User: The target is a thioredoxin family protein from an Actinomycetes bacterium: MRIELLYWDGCPSHPEALALLEDVMRSLEIDEPVSVVEVTSDADAHRLAFPGSPTIRVDGHDVDPIGSNGRPALTCRIYRTPEGKISPVPSRRQVEEALR

The starting binder is a nanobody: QVQLQESGGGLVQAGGSLRLSCAASERTFSKYSVGWFRQAPGREREFLAQIQGFTDTPYYAESVKDRTTISRDNAKNTVYLEMNNLNADDTGIYFCAAKQTVTGTRESYYDYWGQGTQVTVSS

Structure prediction before any mutation:
């Protein structure tokens, strides 16, 4: 299992996303390392198909595939809760489903 | 390449405490996860604690959780291990290790290792 968090330092929410990812992994008893990748340029954003910060991938698959279809950019990513509210990080459920 | 330097080892009385330091020259050391391991004579190296990169979330081996604290001072690029109520079974060489990943505590996940510092607990 290959788990990655990609972020751009211009957005402040990747520590919250890391904390969520860690918490879900502990609850599922997953003892795998997470690679944390800083995206610093538009060229890197394009090369990594980076849709915005933060991005979580499990085995190369985005935890929110529909929200990942935007143009690669150094930007803050928008997620939605199951209730439809805006969130700067994926929902717990999205992360849980990606790790199963 | 990250170079790690442990300090704070030595002779400690049973029932006493230790405070070990792991210092690095790497300016982005706060992004590294740092673990402490120990190796008693004739035994395999044992995981004790890890502090996560970015979040500073601590994780402890169950066998030492009740008497151990890991912490980080980002201004000094230093991670500390404090352990209380020492006994003879705590004698060994203590290593700090670092990795650029978060989570995962297996020894094989750590890329950089200090030389180790001896802790000896006298009765």
């Amino acid at each position: 299992m290959r788990i990655e968090l990609l972020y751009w330092d211009g957005c402040p929410s990747h520590p919250e996303a890391l904390a969520l990812l860690e918490d879900v992994m502990r609850s599922l008893e997953i003892d795998e390392p997470v690679s944390v990748v800083e995206v610093t340029s538009d060229a890197d954003a394009h090369r990594l198909a980076f849709p915005g910060s933060p991005t979580i991938r499990v085995d190369g698959h985005d935890v929110d595939p529909i929200g990942s279809n935007g143009r690669p950019a150094l930007t803050c990513r928008i997620y939605r809760t199951p209730e439809g509210k805006i969130s700067p990080v994926p929902s717990r459920r999205q992360v849980e489903e990606a790790l199963r | 390449q990250v170079q790690l330097q442990e300090s704070g080892g030595g002779l400690v009385q049973a029932g006493g405490s230790l405070r070990l330091s792991c210092a690095a020259s790497e300016r982005t050391f706060s992004k590294y996860s740092v673990g402490w391991f120990r190796q008693a004579p004739g035994r395999e190296r044992e995981f004790l604690a890890q502090i996560q990169g970015f979040t500073d979330t601590p994780y402890y081996a169950e066998s030492v959780k009740d008497r151990t604290t890991i912490s980080r001072d980002n201004a000094k690029n230093t991670v500390y291990l404090e352990m209380n109520n020492l006994n003879a079974d705590d004698t060994g060489i203590y290593f700090c290790a670092a990795k650029q990943t978060v989570t995962g505590t297996r020894e094989s996940y750590y890329d950089y290792w200090g030389q180790g510092t001896q802790v000896t607990v006298s009765s």

Where do they meet?

Model: The site includes a target helix carrying Leu18, Glu22, Met25 and Arg26, a loop from Ile30 to Val34, and strand residues such as Tyr7, Val36 and Glu38. The binder's CDR2 lies mainly against the helix, CDR3 follows the loop, and Lys31 of CDR1 forms a salt bridge with target Glu38. Numbering is sequential along each chain, without an antibody scheme. All structures here are computed, and every binding outcome is a prediction drawn from them, not a measurement.

User: What happens to binding if we go with threonine 103 to histidine in CDR3?

Model: The threonine rests against target Glu22 and Met25 and hydrogen-bonds to the backbone of Glu32. With histidine, predicted binding improves greatly, making this the best design so far. His103 still touches target Glu22 and Met25, adds Arg26 and Asp31, and bonds to the backbone of Ile30 instead. Bridging helix and loop more fully probably outweighs the loss of contacts from binder Thr57 to target Glu22 and from binder Tyr109 to target Asp31.

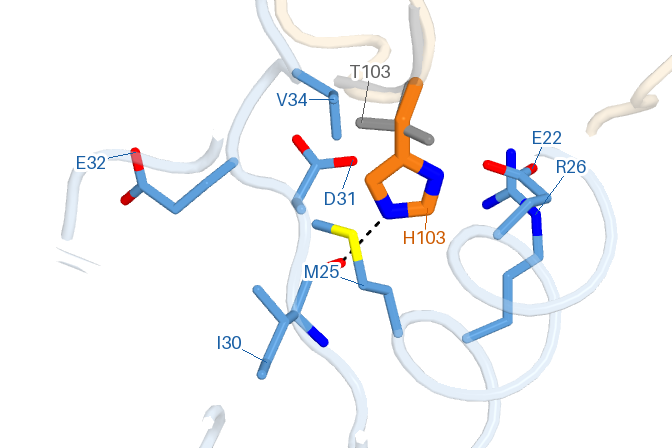
Threonine 103 to histidine near target Glu22, Met25, Arg26 and Ile30, with the old side chain gray, the new one orange and target residues blue. Only one of the repeated predictions is pictured each time, with dashes for its possible hydrogen bonds; the text counts only contacts that most of the models share.

User: Binder Tyr109 lies against target Pro33. Is binding diminished in the tyrosine 109 to phenylalanine variant?

Model: Yes, it is predicted to be diminished, so tyrosine stays. Phenylalanine still meets Pro33, while binder Thr55 loses a contact with target Pro15. Only a hydroxyl is removed, and the local contacts do not explain the cost.

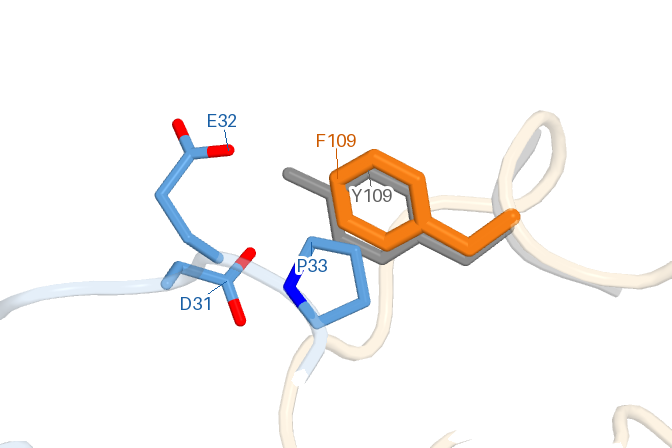
Tyrosine 109 to phenylalanine beside target Asp31, Glu32 and Pro33.

User: Explain what tyrosine 109 to threonine does at that same Pro33 contact.

Model: It severely impairs predicted binding and is dropped. The short threonine hardly reaches the proline, which may account for the loss. New hydrogen bonds from binder Tyr59 to target Glu22 and Arg26, and from binder Arg106 to the target's Asp31 backbone, do not compensate.

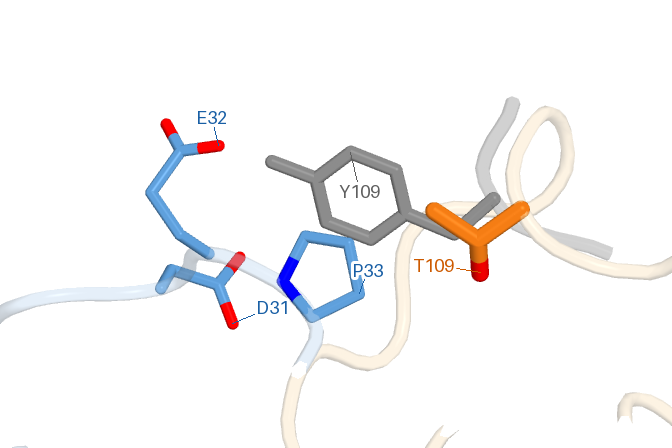
Tyrosine 109 to threonine beside target Asp31, Glu32 and Pro33.

User: Could threonine 101 to leucine give the binder a tighter hold?

Model: Thr101 sits against target Pro33 and Val34. With leucine the modelled hold is much looser, so threonine remains. Leu101 keeps Pro33 but trades Val34 for target Ser35, suggesting that the larger side chain fits less well along the loop.

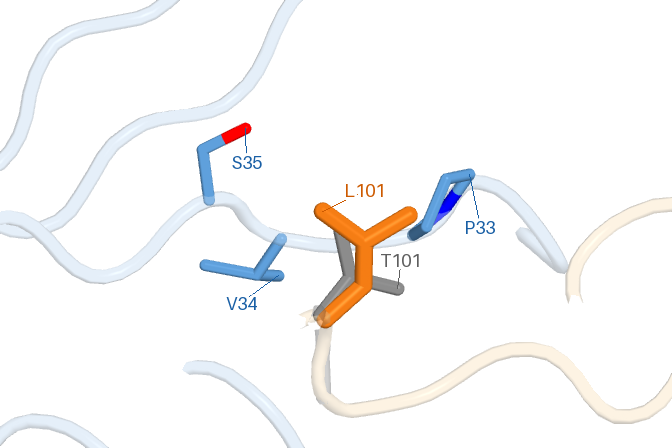
Threonine 101 to leucine with target Pro33, Val34 and Ser35.

User: Binder His103 spans the target's helix and loop. What happens if we go with histidine 103 to serine?

Model: Predicted binding gets much weaker, and histidine is kept. Serine only grazes target Glu22, Met25 and the loop, and is probably too small to fill the space between them. Binder Thr55 and Tyr59 also lose their contacts with target Pro15 and Arg26, despite gains at binder Val102 and Tyr109.

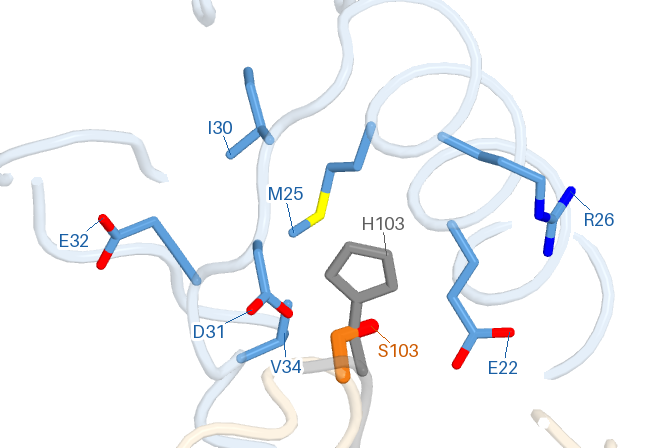
Histidine 103 to serine among target Glu22, Met25, Arg26 and Glu32.

User: Is binding diminished in the valine 102 to isoleucine variant?

Model: Val102 touches target Val34 and Val36, and its backbone hydrogen-bonds to that of Val34. With isoleucine, predicted binding is enhanced, and this becomes the best design so far. Ile102 preserves those contacts and also reaches target Leu18. Its extra carbon likely fills more of this hydrophobic patch without disturbing the backbone pairing.

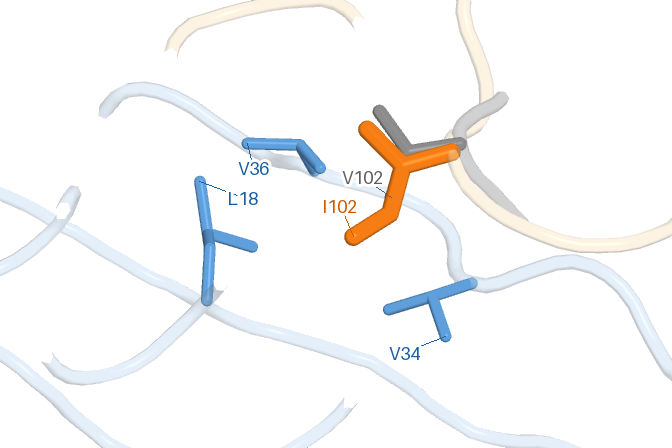
Valine 102 to isoleucine with target Leu18, Val34 and Val36.

User: Explain what phenylalanine 54 to lysine, in CDR2, does to binding.

Model: In the best design so far, the ring nestles among target Tyr7, His14, Leu18 and Val36. Lysine sharply impairs predicted binding and is not kept. The variant has no reliable modelled placement, so its contacts are unknown. A flexible, charged side chain is plausibly a poor match for this largely nonpolar surface.

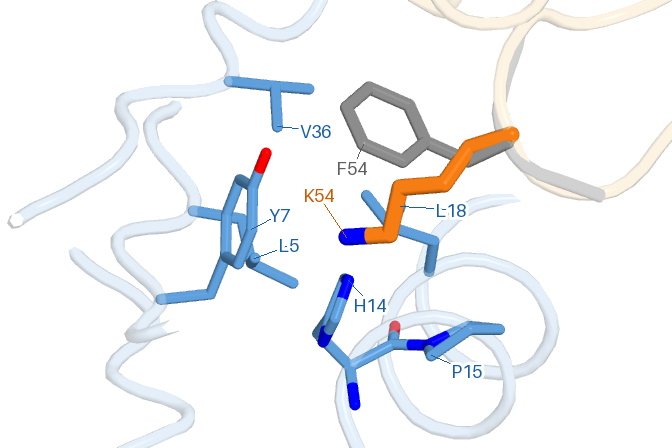
Phenylalanine 54 to lysine, laid onto the earlier design's pose, near target Tyr7, His14, Leu18 and Val36.

User: Binder Ile102 touches target Leu18, Val34 and Val36. Could isoleucine 102 to serine tighten the hold?

Model: No, a far looser hold is predicted, so isoleucine stays. How this variant sits on the target is uncertain, but a small polar side chain would presumably leave those three hydrophobic residues poorly covered.

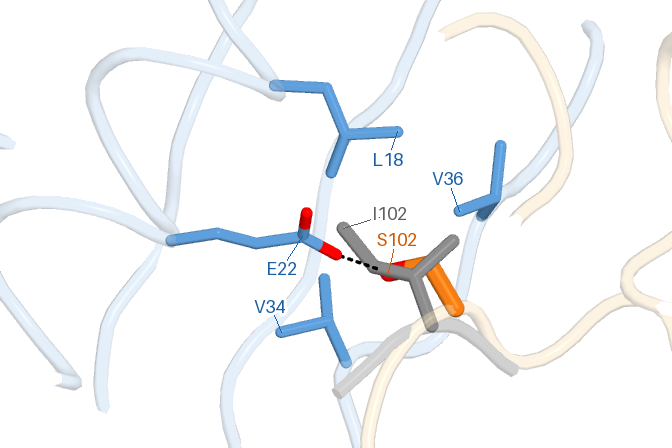
Isoleucine 102 to serine with target Leu18, Glu22, Val34 and Val36.

User: What happens on that same patch with isoleucine 102 to alanine?

Model: Predicted binding gets weaker, and isoleucine again stays. Alanine keeps the backbone bond and touches target Leu18, as binder Gln52 now does, but its packing against target Val34 and Val36 is gone. The position seems to need nonpolar bulk as well as backbone pairing.

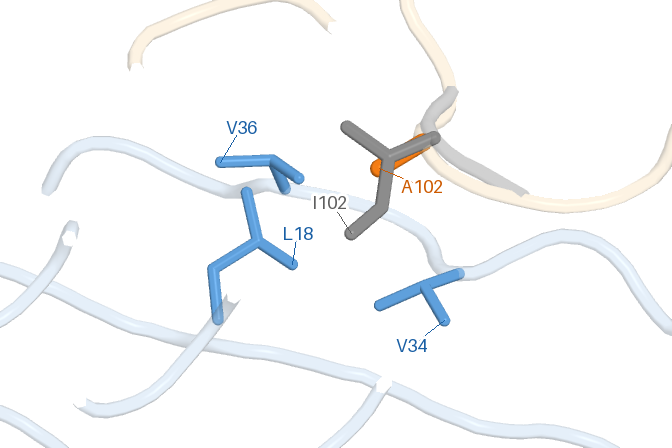
Isoleucine 102 to alanine with target Leu18, Val34 and Val36.

User: Is binding diminished in the threonine 105 to arginine variant?

Model: Thr105 uses its backbone to hydrogen-bond with target Asp31. Predicted binding is diminished with arginine, so the substitution is set aside. Arg105 forms a salt bridge with Asp31 in place of that bond. The charge pairing may not repay the cost of restraining a long side chain and stripping away its water.

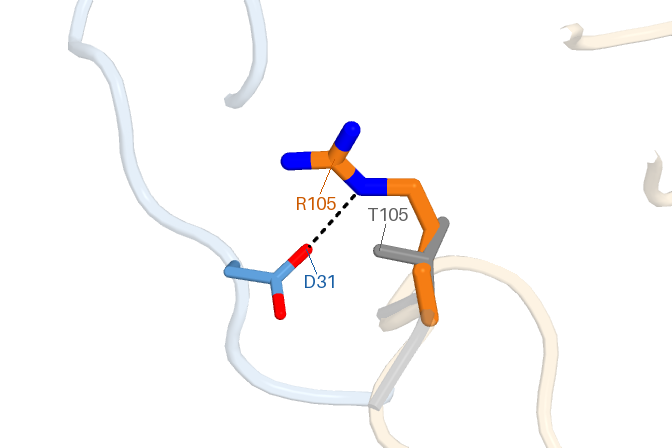
Threonine 105 to arginine beside target Asp31.

User: Binder Phe54 contacts target Tyr7, His14, Leu18 and Val36. Explain what phenylalanine 54 to valine does.

Model: It impairs predicted binding, so the ring is retained. Valine makes no lasting contact with the target, and binder Thr55 loses target Pro15. Being hydrophobic is apparently insufficient if the side chain cannot reach the patch.

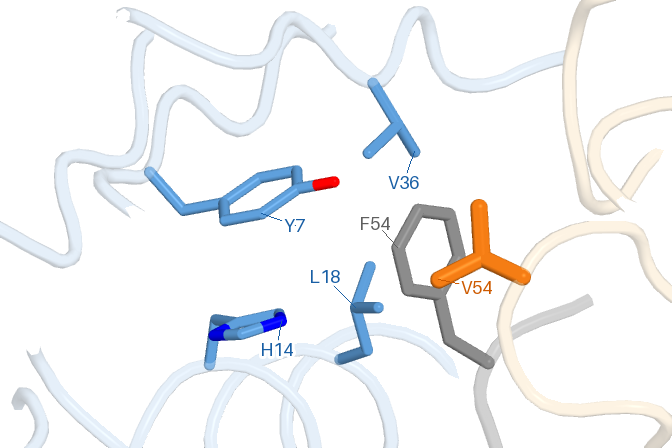
Phenylalanine 54 to valine with target Tyr7, His14, Leu18 and Val36.

User: Could glycine 104 to aspartate give the binder a tighter hold?

Model: Gly104 only brushes target Asp31, Glu32 and Pro33. With aspartate the expected hold is much looser, and glycine stays. No dependable pose emerges, so the reason is tentative: aspartate brings bulk and negative charge close to two acidic residues, and may also restrict a backbone shape that glycine allows.

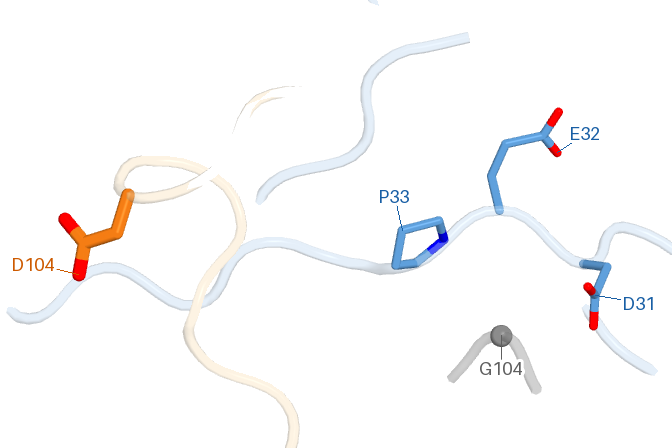
Glycine 104 to aspartate, laid onto the earlier design's pose, near target Asp31, Glu32 and Pro33.

User: What happens to binding if we go with histidine 103 to tyrosine?

Model: His103 touches target Glu22, Met25, Arg26 and Asp31 and bonds to the Ile30 backbone. Predicted binding gets far weaker with tyrosine, which is discarded. Of those partners only Met25 remains, and binder Gln52, Phe54 and Arg106 each lose an interaction too. Since threonine and serine also fare worse, histidine's particular size and hydrogen-bonding geometry seem to matter.

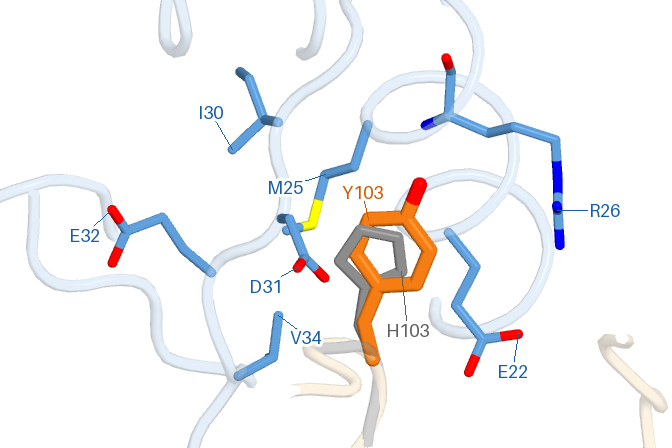
Histidine 103 to tyrosine among target Glu22, Met25, Arg26, Ile30 and Asp31.

User: Is binding diminished in the glutamine 52 to serine variant?

Model: Gln52, in CDR2, leans on target Glu22 and hydrogen-bonds to it. Serine enhances predicted binding, so this step gives the best design so far. Ser52 keeps the hydrogen bond without the packing. Binder Thr55 gains a contact with target Ala19, while binder Arg106 loses a salt bridge to target Asp31. The shorter side chain may let CDR2 settle more comfortably against the helix.

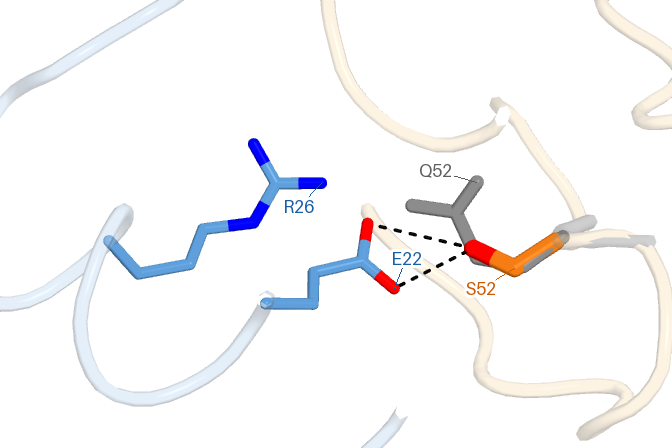
Glutamine 52 to serine with target Glu22 and Arg26.

User: Explain what threonine 105 to arginine does now that the binder carries Ser52.

Model: Thr105 now bonds to target Asp31 through both backbone and side chain. Arginine again impairs predicted binding and is left out. This time the backbone bond survives, and binder Arg105 and Arg106 both form salt bridges with Asp31. Compact threonine seems to suit this spot better, though the contacts alone do not show why.

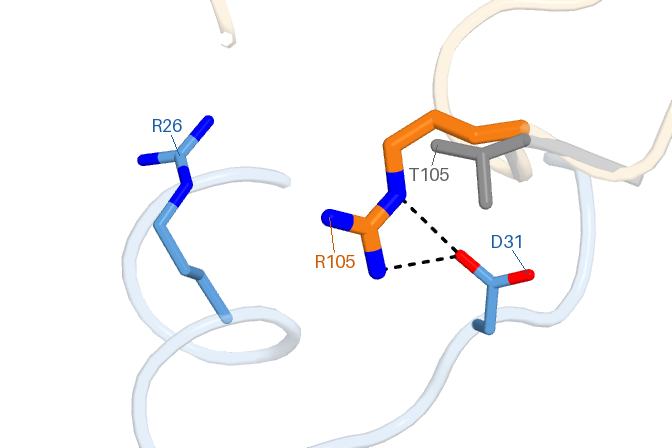
Threonine 105 to arginine with target Arg26 and Asp31.

User: Binder Tyr109 still rests on target Pro33. Could tyrosine 109 to asparagine tighten the hold?

Model: No, the predicted hold stays similar, and tyrosine is carried forward. Asparagine maintains the Pro33 contact, while binder Arg106 gains a hydrogen bond to the target's Asp31 backbone and a salt bridge with Glu32. An aromatic ring appears dispensable in this design, perhaps helped by those gains.

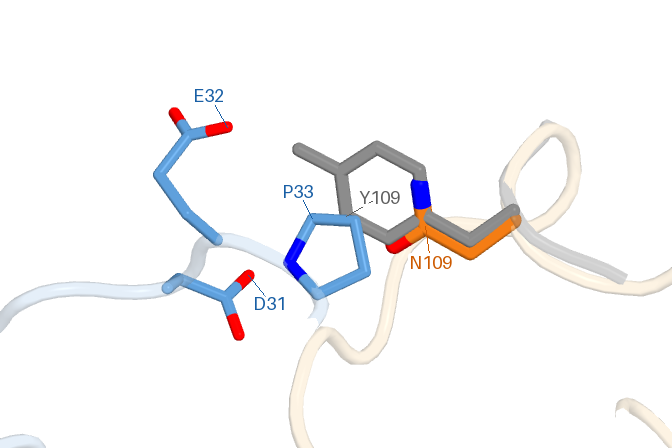
Tyrosine 109 to asparagine beside target Asp31, Glu32 and Pro33.

User: And what happens at that proline with tyrosine 109 to lysine?

Model: Predicted binding gets weaker, so tyrosine remains. Lysine only skims target Pro33. Binder Thr55 and Thr57 gain hydrogen bonds to target Glu22, but binder His103 loses its contacts there and Thr105 loses its side-chain bond to target Asp31. The cost may come from unsettling CDR3 more widely.

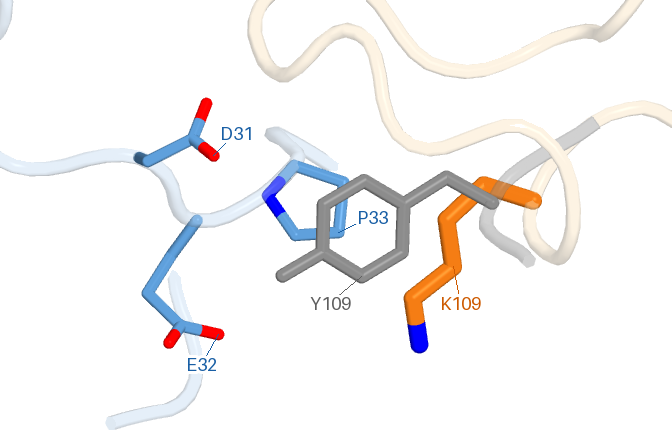
Tyrosine 109 to lysine beside target Asp31, Glu32 and Pro33.

User: Is binding diminished in the tyrosine 59 to phenylalanine variant?

Model: Tyr59 lies against target Arg26. Predicted binding is essentially undiminished with phenylalanine, but no better, so tyrosine stays. Phe59 makes the same contact, suggesting that the hydroxyl contributes little.

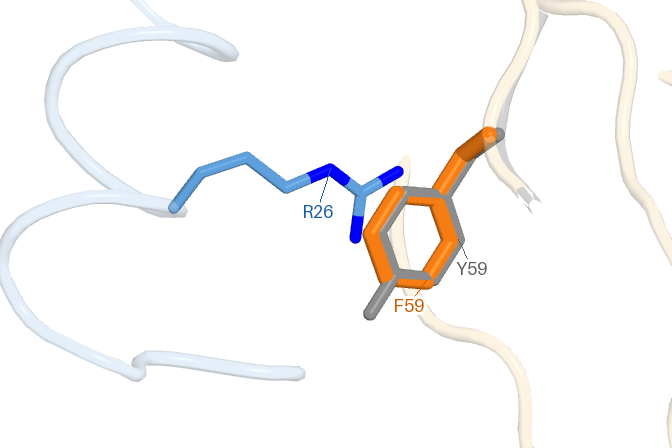
Tyrosine 59 to phenylalanine beside target Arg26.

User: Explain what phenylalanine 54 to serine does, where the binder's ring meets target Tyr7, His14, Leu18 and Val36.

Model: It greatly impairs predicted binding and is not adopted. Serine finds no consistent partner, and binder Thr55 loses target Pro15 and Ala19. Together with the lysine and valine steps, this suggests that both reach and nonpolar character count here.

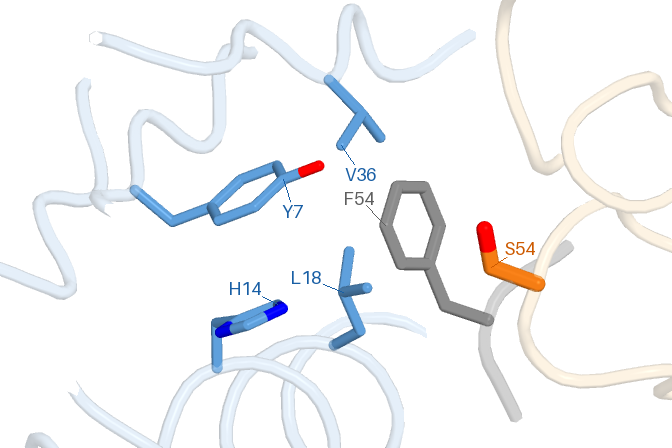
Phenylalanine 54 to serine with target Tyr7, His14, Leu18 and Val36.

User: Which design is best overall?

Model: It combines glutamine 52 to serine, valine 102 to isoleucine and threonine 103 to histidine. It is predicted to bind far better than the start, with a confidently modelled interface. Its sequence is: QVQLQESGGGLVQAGGSLRLSCAASERTFSKYSVGWFRQAPGREREFLAQISGFTDTPYYAESVKDRTTISRDNAKNTVYLEMNNLNADDTGIYFCAAKQTIHGTRESYYDYWGQGTQVTVSS

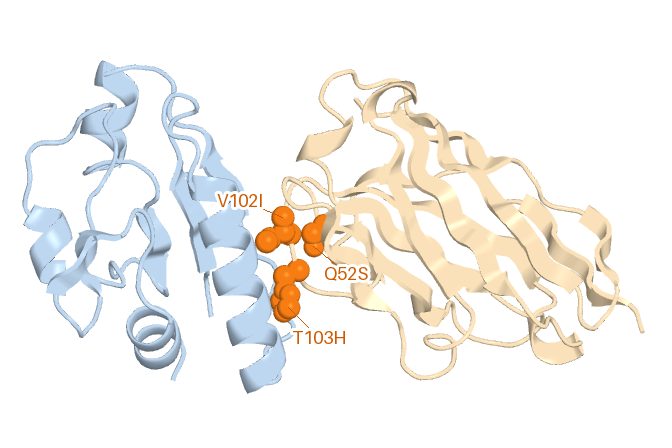
The whole final complex, with the target pale blue, the binder pale orange and side chains that differ from the start as orange spheres.

User: What does this target want from a binder?

Model: The predictions favor substantial hydrophobic side chains over the patch around target Leu18: phenylalanine at binder position 54 and isoleucine at 102, whose backbone pairs with target Val34. They favor histidine at binder position 103 to join the target's helix and loop, and a small hydrogen-bonding serine at 52, facing target Glu22.

Around that core, binder Thr101 fits against target Pro33 and Val34, and binder Thr105 bonds to target Asp31. Either tyrosine or phenylalanine serves at binder position 59 against target Arg26, and tyrosine or asparagine at 109 against target Pro33. Binder Lys31 keeps its salt bridge to target Glu38, though no substitution tests its value.

On the binder, the predictions disfavor small or charged replacements at 54, shrinking 102, serine or tyrosine at 103, leucine at 101, aspartate at 104, and phenylalanine, threonine or lysine at 109. They also disfavor arginine at 105, even though it adds a salt bridge to the target's acidic loop.